User: The target is bacterial serine acetyltransferase.

Target sequence: MGLPERLVSKRGSRLARLALMPFNISIPAAVEIGKDFRLVHYGFGTIILPEVTIGDRVRIYHQVTVGRKDAHLTRDQSGFERIVIGDDVVLFPGCKVLGGPGVTTIGNGTMIGANAVLLTSTGENEIWAGNPARLVGHRKDL

Starting nanobody, numbered sequentially along the chain: QVQLVESGGGLVQAGGSLRLSCAASGSILDVMFMGWYRQAPGKQRELVAAIDYLGEISYADSVKGRFTLSRDNAKNTVYLQMNSLKPEDTAVYYCNVISEDTYWGQGTQVTVSS

The predicted pose of the binder on its target:
């Protein structure tokens, strides 16, 4: 476990939050994070909304955004509830996971490609790519 | 723009060998999946061999022990070494790379005569 992952695990501490500033990372304390979380390439520039749940063994690269589709609306105007990132998910560099309305779920084992813009929930063990992201493969077809 | 160029197909006798290659032009970053598919006449396209982002290689049961997938990062090229070829391996073979988008080669014909 590298330094950024250790600081994120302690992000309720003011000292840890200050130490995270050089990484330009925003992962609020409200984000629930499972075991063995990884920030690949230190997670530089990665931003995650508070209403996010992250499962076990998730890998998130640099420049990833986990946010809501309707950011132009206030929270009381928005139908956004939560984004649930399943176990073993990989979010590749620069991808955007934009949720809502309701709960948006990234199924266990799914991969979201570099710079992809995901606007919907996924199934399990899927491979999504493009802008807008579309299903382009399955990890379990092998 | 990424383009995939396949080569190495052809006609071979049963028991023989062929080596397919797939060269990528352009920059491919953060490959999630790189694999070979094949499609025989009248059949659906099927996955033959693949390498994932962790470098784990998987094979279809029908080719295990006979086919070997490898990659040359310096040349942006992936190879499929096909040994002990059988007539049922006859198909068009397609390279597929998934990264920021999905990319397909044009296909290369492999014909195995008995």
């Amino acid at each position: 476990m590298g330094l950024p992952e250790r600081l994120v695990s302690k992000r309720g501490s003011r000292l840890a939050r200050l130490a995270l500033m050089p990484f330009n990372i925003s992962i609020p304390a409200a984000v629930e994070i499972g075991k063995d979380f990884r920030l690949v390439h230190y997670g530089f520039g990665t931003i995650i909304l508070p209403e996010v749940t992250i499962g076990d063994r998730v890998r998130i690269y640099h420049q990833v955004t986990v946010g809501r589709k309707d950011a132009h609306l206030t929270r009381d105007q928005s139908g956004f509830e939560r984004i649930v990132i399943g176990d073993d998910v990989v979010l590749f560099p620069g991808c955007k996971v934009l949720g809502g309305p309701g709960v948006t779920t990234i199924g266990n084992g799914t991969m979201i490609g570099a710079n992809a813009v995901l606007l919907t929930s996924t199934g399990e063990n899927e491979i999504w790519a493009g802008n807008p992201a579309r299903l382009v493969g399955h990890r379990k077809d092998l | 723009q990424v383009q995939l160029v396949e080569s190495g197909g052809g006609l071979v006798q049963a028991g023989g060998s062929l080596r397919l290659s797939c060269a990528a032009s352009g920059s491919i970053l953060d490959v999630m999946f790189m694999g070979w598919y094949r499609q025989a006449p009248g059949k659906q396209r099927e996955l033959v061999a693949a390498i994932d982002y962790l470098g784990e290689i998987s094979y279809a049961d029908s080719v295990k022990g006979r086919f070997t997938l490898s990659r040359d990062n310096a040349k942006n090229t992936v190879y499929l070494q096909m040994n002990s070829l059988k007539p049922e391996d006859t198909a068009v073979y397609y390279c597929n790379v998934i990264s920021e988008d999905t990319y397909w080669g044009q296909g290369t014909q492999v014909t195995v005569s008995s």

Reply: All structures and binding outcomes here are computational estimates, and none has been measured.

User: What happens with binder Tyr53 to Phe and Asp101 to Leu?

Reply: The variant ranks worse than the starting design, our template. In the template, Tyr53 in CDR2 rests on target Val90, Phe92 and Met111, and Asp101 in CDR3 forms a salt bridge with target Arg134. The variant has no reliable pose, but leucine cannot pair with a charge, a plausible cost.

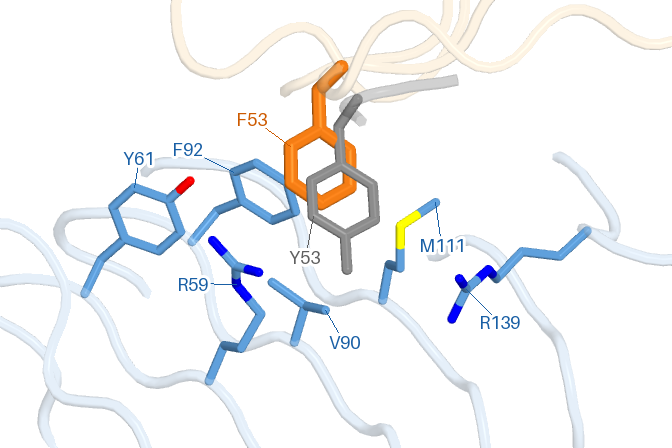
Tyr53 to Phe, overlaid on the template's pose near target Val90, Phe92 and Met111, with the old side chain gray, the new one orange and target residues blue. The close-ups each come from a single predicted structure, whose polar contacts are dashed; some don't hold up in repeat predictions, and the text doesn't count them.

User: And Leu54 to Ile with Ser58 to Gly?

Reply: This is a poorer predicted binder. These CDR2 residues start with Leu54 grazing target Arg59 and Ser58 against target Leu142. Glycine leaves no side chain for that contact, though the variant's placement is too uncertain to confirm a cause.

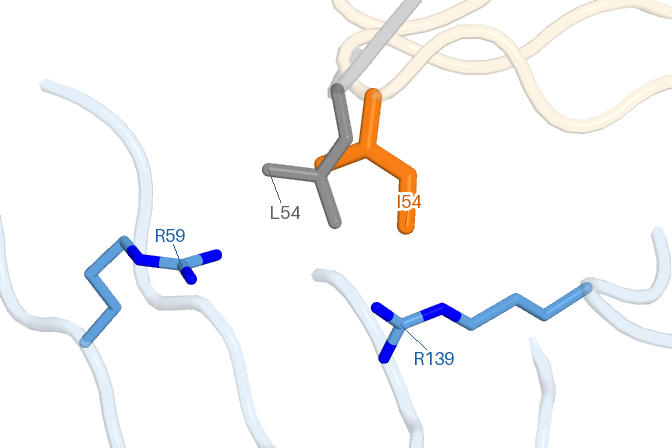
Leu54 to Ile beside target Arg59 and Arg139.

User: How about Asp30 to His and Ser58 to Asn?

Reply: The ranking is about the same, so the template stays. In CDR1, His30 keeps the contact with target Pro93 and trades target Phe92 for Ala114. Asn58 loses steady contact with target Leu142. The changes may be minor, or may cancel.

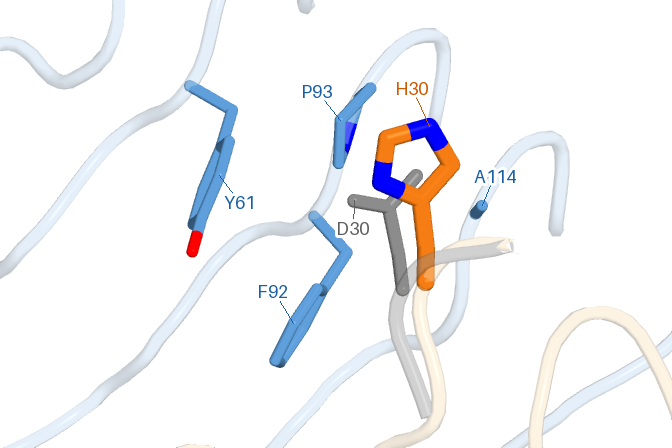
Asp30 to His near target Phe92, Pro93 and Ala114.

User: What about Asp30 to Gly with Asp101 to Glu?

Reply: It comes out behind in the prediction, with no dependable pose. Glycine removes the side chain lying on target Phe92 and Pro93, while glutamate keeps the charge facing target Arg134 but extends it by a carbon. Either could matter.

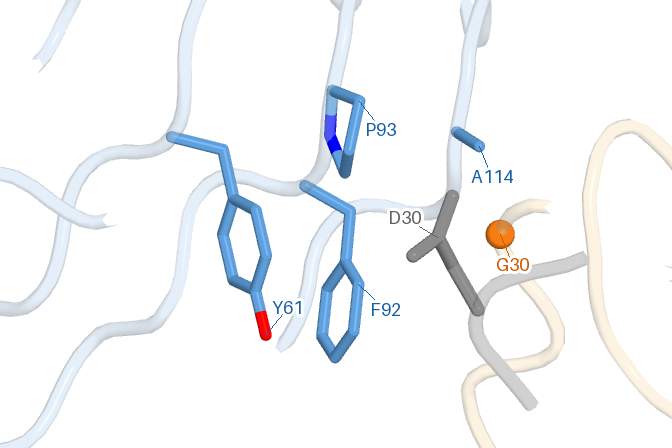
Asp30 to Gly near target Phe92, Pro93 and Ala114.

User: Ser58 to Lys and Glu100 to Ser?

Reply: The pair is predicted to strengthen binding and becomes the template. Lys58 still lies against target Leu142. In CDR3, Ser100 retains the hydrogen bond to target Gly130, which joins two backbones and so needs no glutamate. Binder Asp30 also gains contact with target Ala114. These small shifts don't reveal which mutation helps.

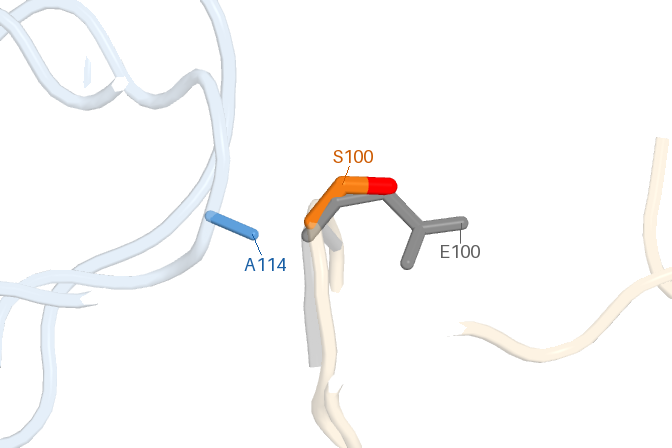
Glu100 to Ser beside target Ala114.

User: Suppose Tyr53 and Ile98 both go to Leu?

Reply: That ranks far worse, and the complex cannot be modelled with confidence. Position 53 loses its ring against target Val90, Phe92 and Met111, and CDR3 position 98 changes its branching against target Ile127. Leucine is hydrophobic too, so shape may matter.

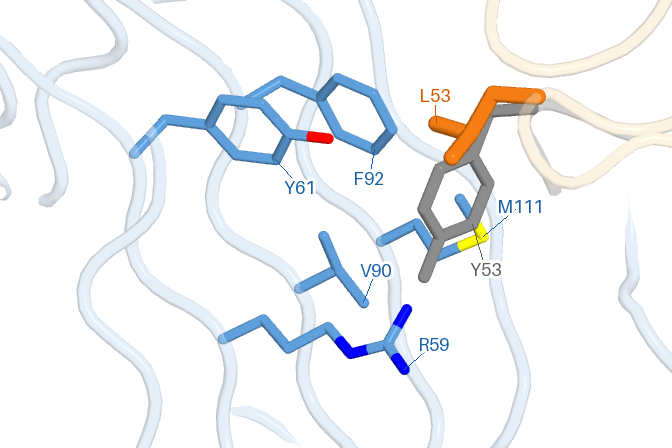
Tyr53 to Leu, overlaid on the template's pose near target Val90, Phe92 and Met111.

User: What does Lys58 to Gly with Ser99 to Trp do?

Reply: It is expected to be a weaker binder. Lys58's side chain no longer covers target Leu142, and a bulky ring replaces CDR3's Ser99, which only brushes target Gly113, Ala114 and Ala129. Crowding is possible, but the pose is unresolved.

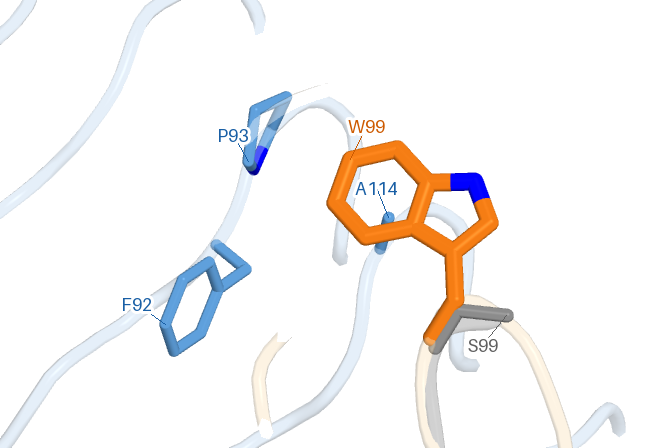
Ser99 to Trp near target Phe92, Pro93 and Ala114.

User: And Phe33 to Trp with Ser100 to Trp?

Reply: This falls far behind in the prediction. In the template, CDR1's Phe33 nestles against target Met111, Ile127 and Leu142, and Ser100 bonds to the backbone of target Gly130. Either larger ring might disrupt that fit, though no trustworthy pose emerges.

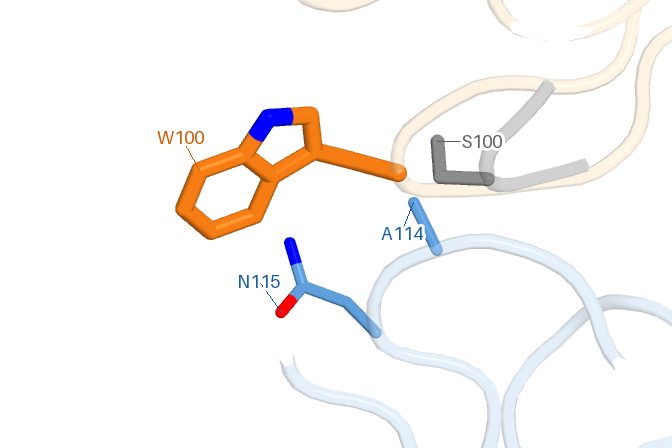
Ser100 to Trp near target Ala114 and Asn115.

User: How do Met32 to Ile and Phe33 to Arg fare?

Reply: They rank far better, and both enter the template. Ile32 in CDR1 keeps methionine's hydrophobic contacts with target Phe92, Met111 and Ile127, dropping Gly113. Arg33 exchanges hydrophobic packing for a salt bridge with target Asp141 and a hydrogen bond to the backbone of target His138. Arginine's long, charged side chain suits both and probably drives the gain, although the mutations arrive together.

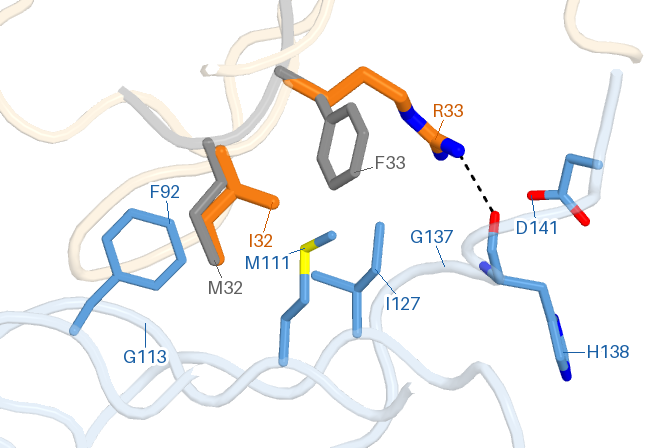
Met32 to Ile and Phe33 to Arg among target Phe92, Met111, Ile127, His138 and Asp141.

User: What about Arg33 to Ser and Tyr59 to His?

Reply: The result is a much poorer predicted binder. Ser33 touches target Leu142 but loses both polar links, being short and uncharged. In CDR2, His59 gives up tyrosine's faint contact with target Leu142, and binder framework residue Leu47 loses its contact there too. Losing arginine seems the larger cost.

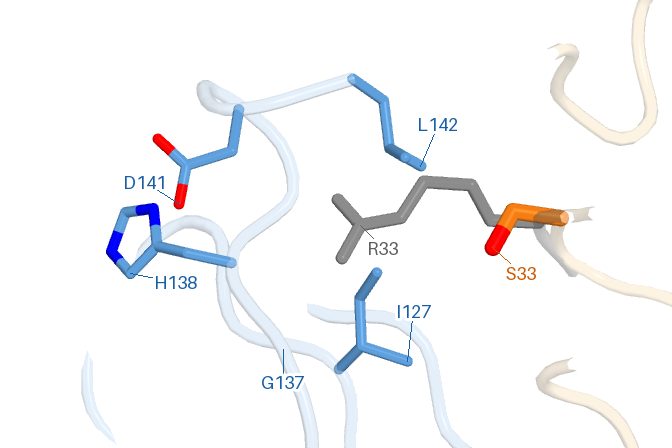
Arg33 to Ser near target His138, Asp141 and Leu142.

User: Tyr53 to Gln with Ile98 to Arg?

Reply: Predicted binding weakens greatly, and the placement is uncertain. Tyr53 sits on target Phe92 and Met111, and Ile98 on target Ile127 and Val136. These greasy surfaces probably offer little to polar or charged replacements.

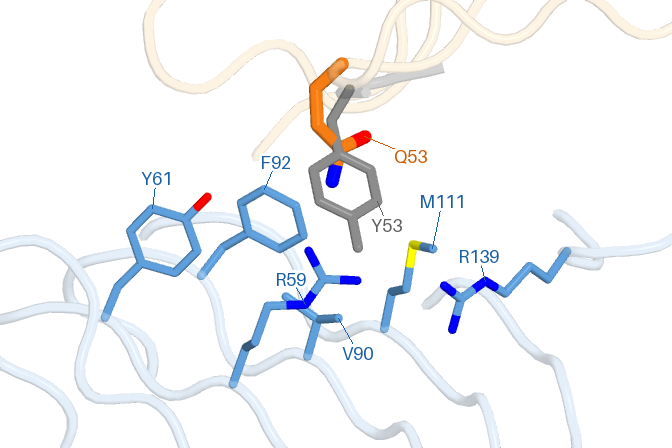
Tyr53 to Gln, overlaid on the template's pose near target Phe92 and Met111.

User: And Tyr53 to Phe with Asp101 to Asn?

Reply: This variant ranks worse. Phe53 keeps target Phe92 and Met111 and adds Val90, while binder Ser100 picks up target Ala114. But neutral Asn101 only skims target Ala129, Gly130 and Arg134. The missing salt bridge likely outweighs the added packing.

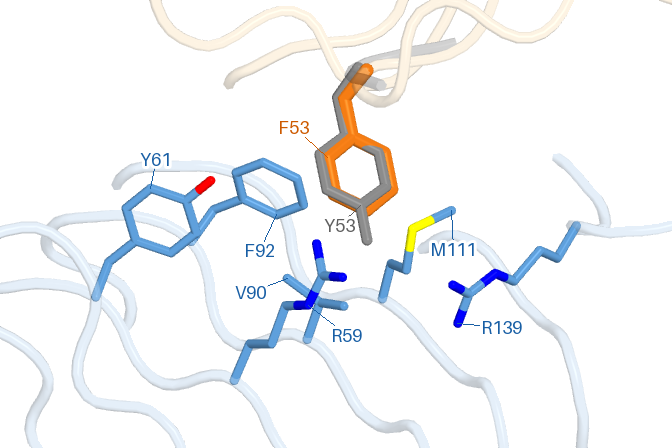
Tyr53 to Phe near target Val90, Phe92 and Met111.

User: What happens with Ser100 to Gly and Asp101 to Glu?

Reply: It comes out far behind in the prediction. Gly100 preserves the backbone bond to target Gly130, but Glu101 loses target Arg134 and merely grazes target Ala129 and Gly130. The salt bridge seems to need aspartate's length as well as its charge. Glycine may also loosen the loop.

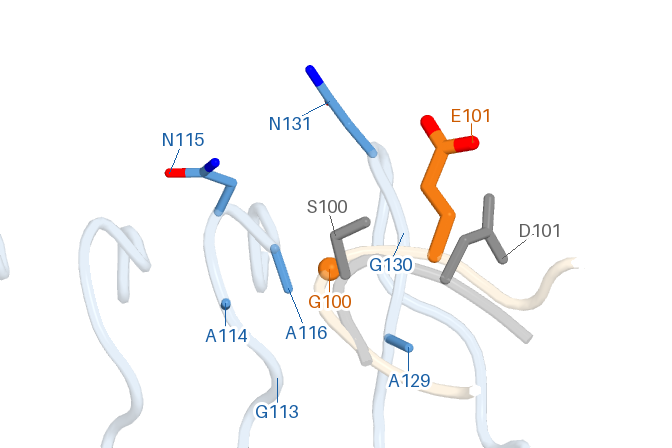
Ser100 to Gly and Asp101 to Glu near target Ala114, Ala129 and Gly130.

User: How about Ile32 to Phe with Asp101 to Glu?

Reply: A much weaker binder is expected, with no settled pose. The ring may be too bulky where Ile32 meets target Phe92, Met111 and Ile127, but Glu101 again puts the salt bridge with target Arg134 at risk, so blame is unclear.

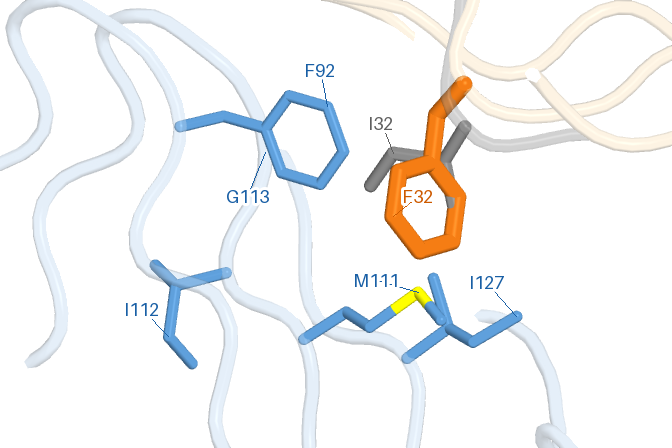
Ile32 to Phe, overlaid on the template's pose near target Phe92, Met111 and Ile127.

User: Ala50 to Val and Ile98 to Gly?

Reply: Together they rank far worse. Valine enlarges a CDR2 residue in slight contact with target Leu142, and glycine removes the side chain covering target Ile127 and Val136. That lost packing is a likely cause, though the variant cannot be placed reliably.

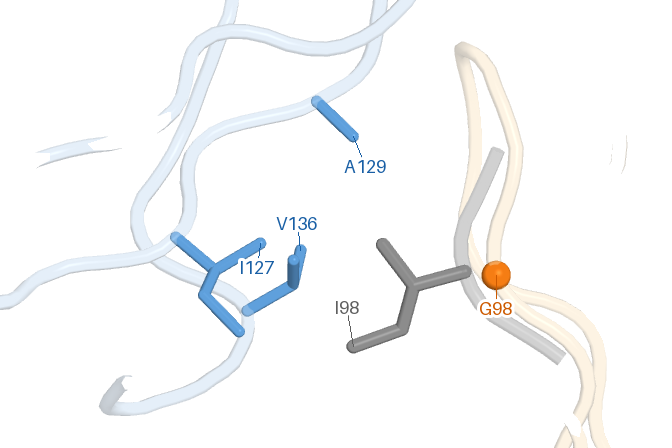
Ile98 to Gly, overlaid on the template's pose near target Ile127, Ala129 and Val136.

User: What about Tyr53 to Phe with Leu54 to Glu?

Reply: This is a better predicted binder and becomes the template. Phe53 keeps target Phe92 and Met111 and adds target Val90 and Arg59. Where Leu54 only brushes that arginine, negatively charged Glu54 forms a salt bridge. Neither mutation is isolated, but this gain suggests that the earlier Phe53 variants suffer from their changes at binder position 101.

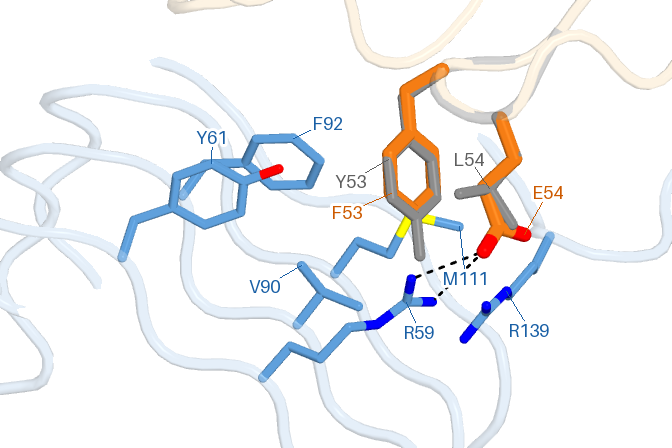
Tyr53 to Phe and Leu54 to Glu near target Arg59, Val90, Phe92 and Met111.

User: And Ile32 to Met with Arg33 to Phe?

Reply: Restoring these starting residues ranks far worse. Met32 keeps isoleucine's contacts and regains target Gly113, but Phe33 touches only target Leu142, giving up His138 and Asp141. This again points to arginine's polar links.

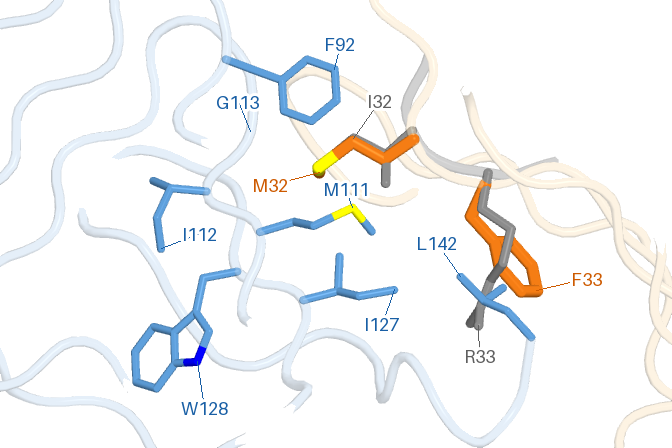
Ile32 to Met and Arg33 to Phe near target Phe92, Met111, Ile127 and Leu142.

User: Which design is best overall?

Reply: The template carrying Met32 to Ile, Phe33 to Arg, Tyr53 to Phe, Leu54 to Glu, Ser58 to Lys and Glu100 to Ser. It ranks far better than the start, with a confidently modelled interface.

Its sequence: QVQLVESGGGLVQAGGSLRLSCAASGSILDVIRMGWYRQAPGKQRELVAAIDFEGEIKYADSVKGRFTLSRDNAKNTVYLQMNSLKPEDTAVYYCNVISSDTYWGQGTQVTVSS

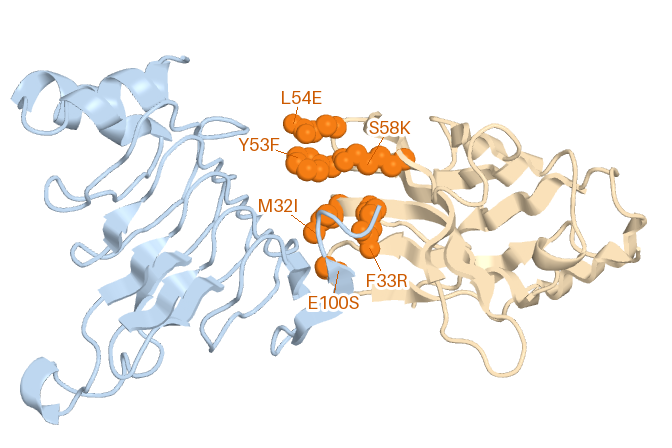
The final complex, with the target pale blue, the binder pale orange and side chains that differ from the start as orange spheres.

User: What does this target want from a binder?

Reply: The predictions favor hydrophobic packing combined with well-matched charges. Binder Ile32 and an aromatic ring at 53 cover target Phe92 and Met111, while binder Ile98 covers target Ile127 and Val136. Binder Arg33, Glu54 and Asp101 pair with target Asp141, Arg59 and Arg134, respectively. Binder Ser100 bonds through its backbone to target Gly130, and binder Leu47 and Lys58 rest on target Leu142.

With the caution that mutations come in pairs, the predictions argue against replacing binder Arg33, lengthening or neutralizing Asp101, putting polar residues at 53 or 98, placing tryptophan at 99 or 100, and cutting contacting side chains down to glycine.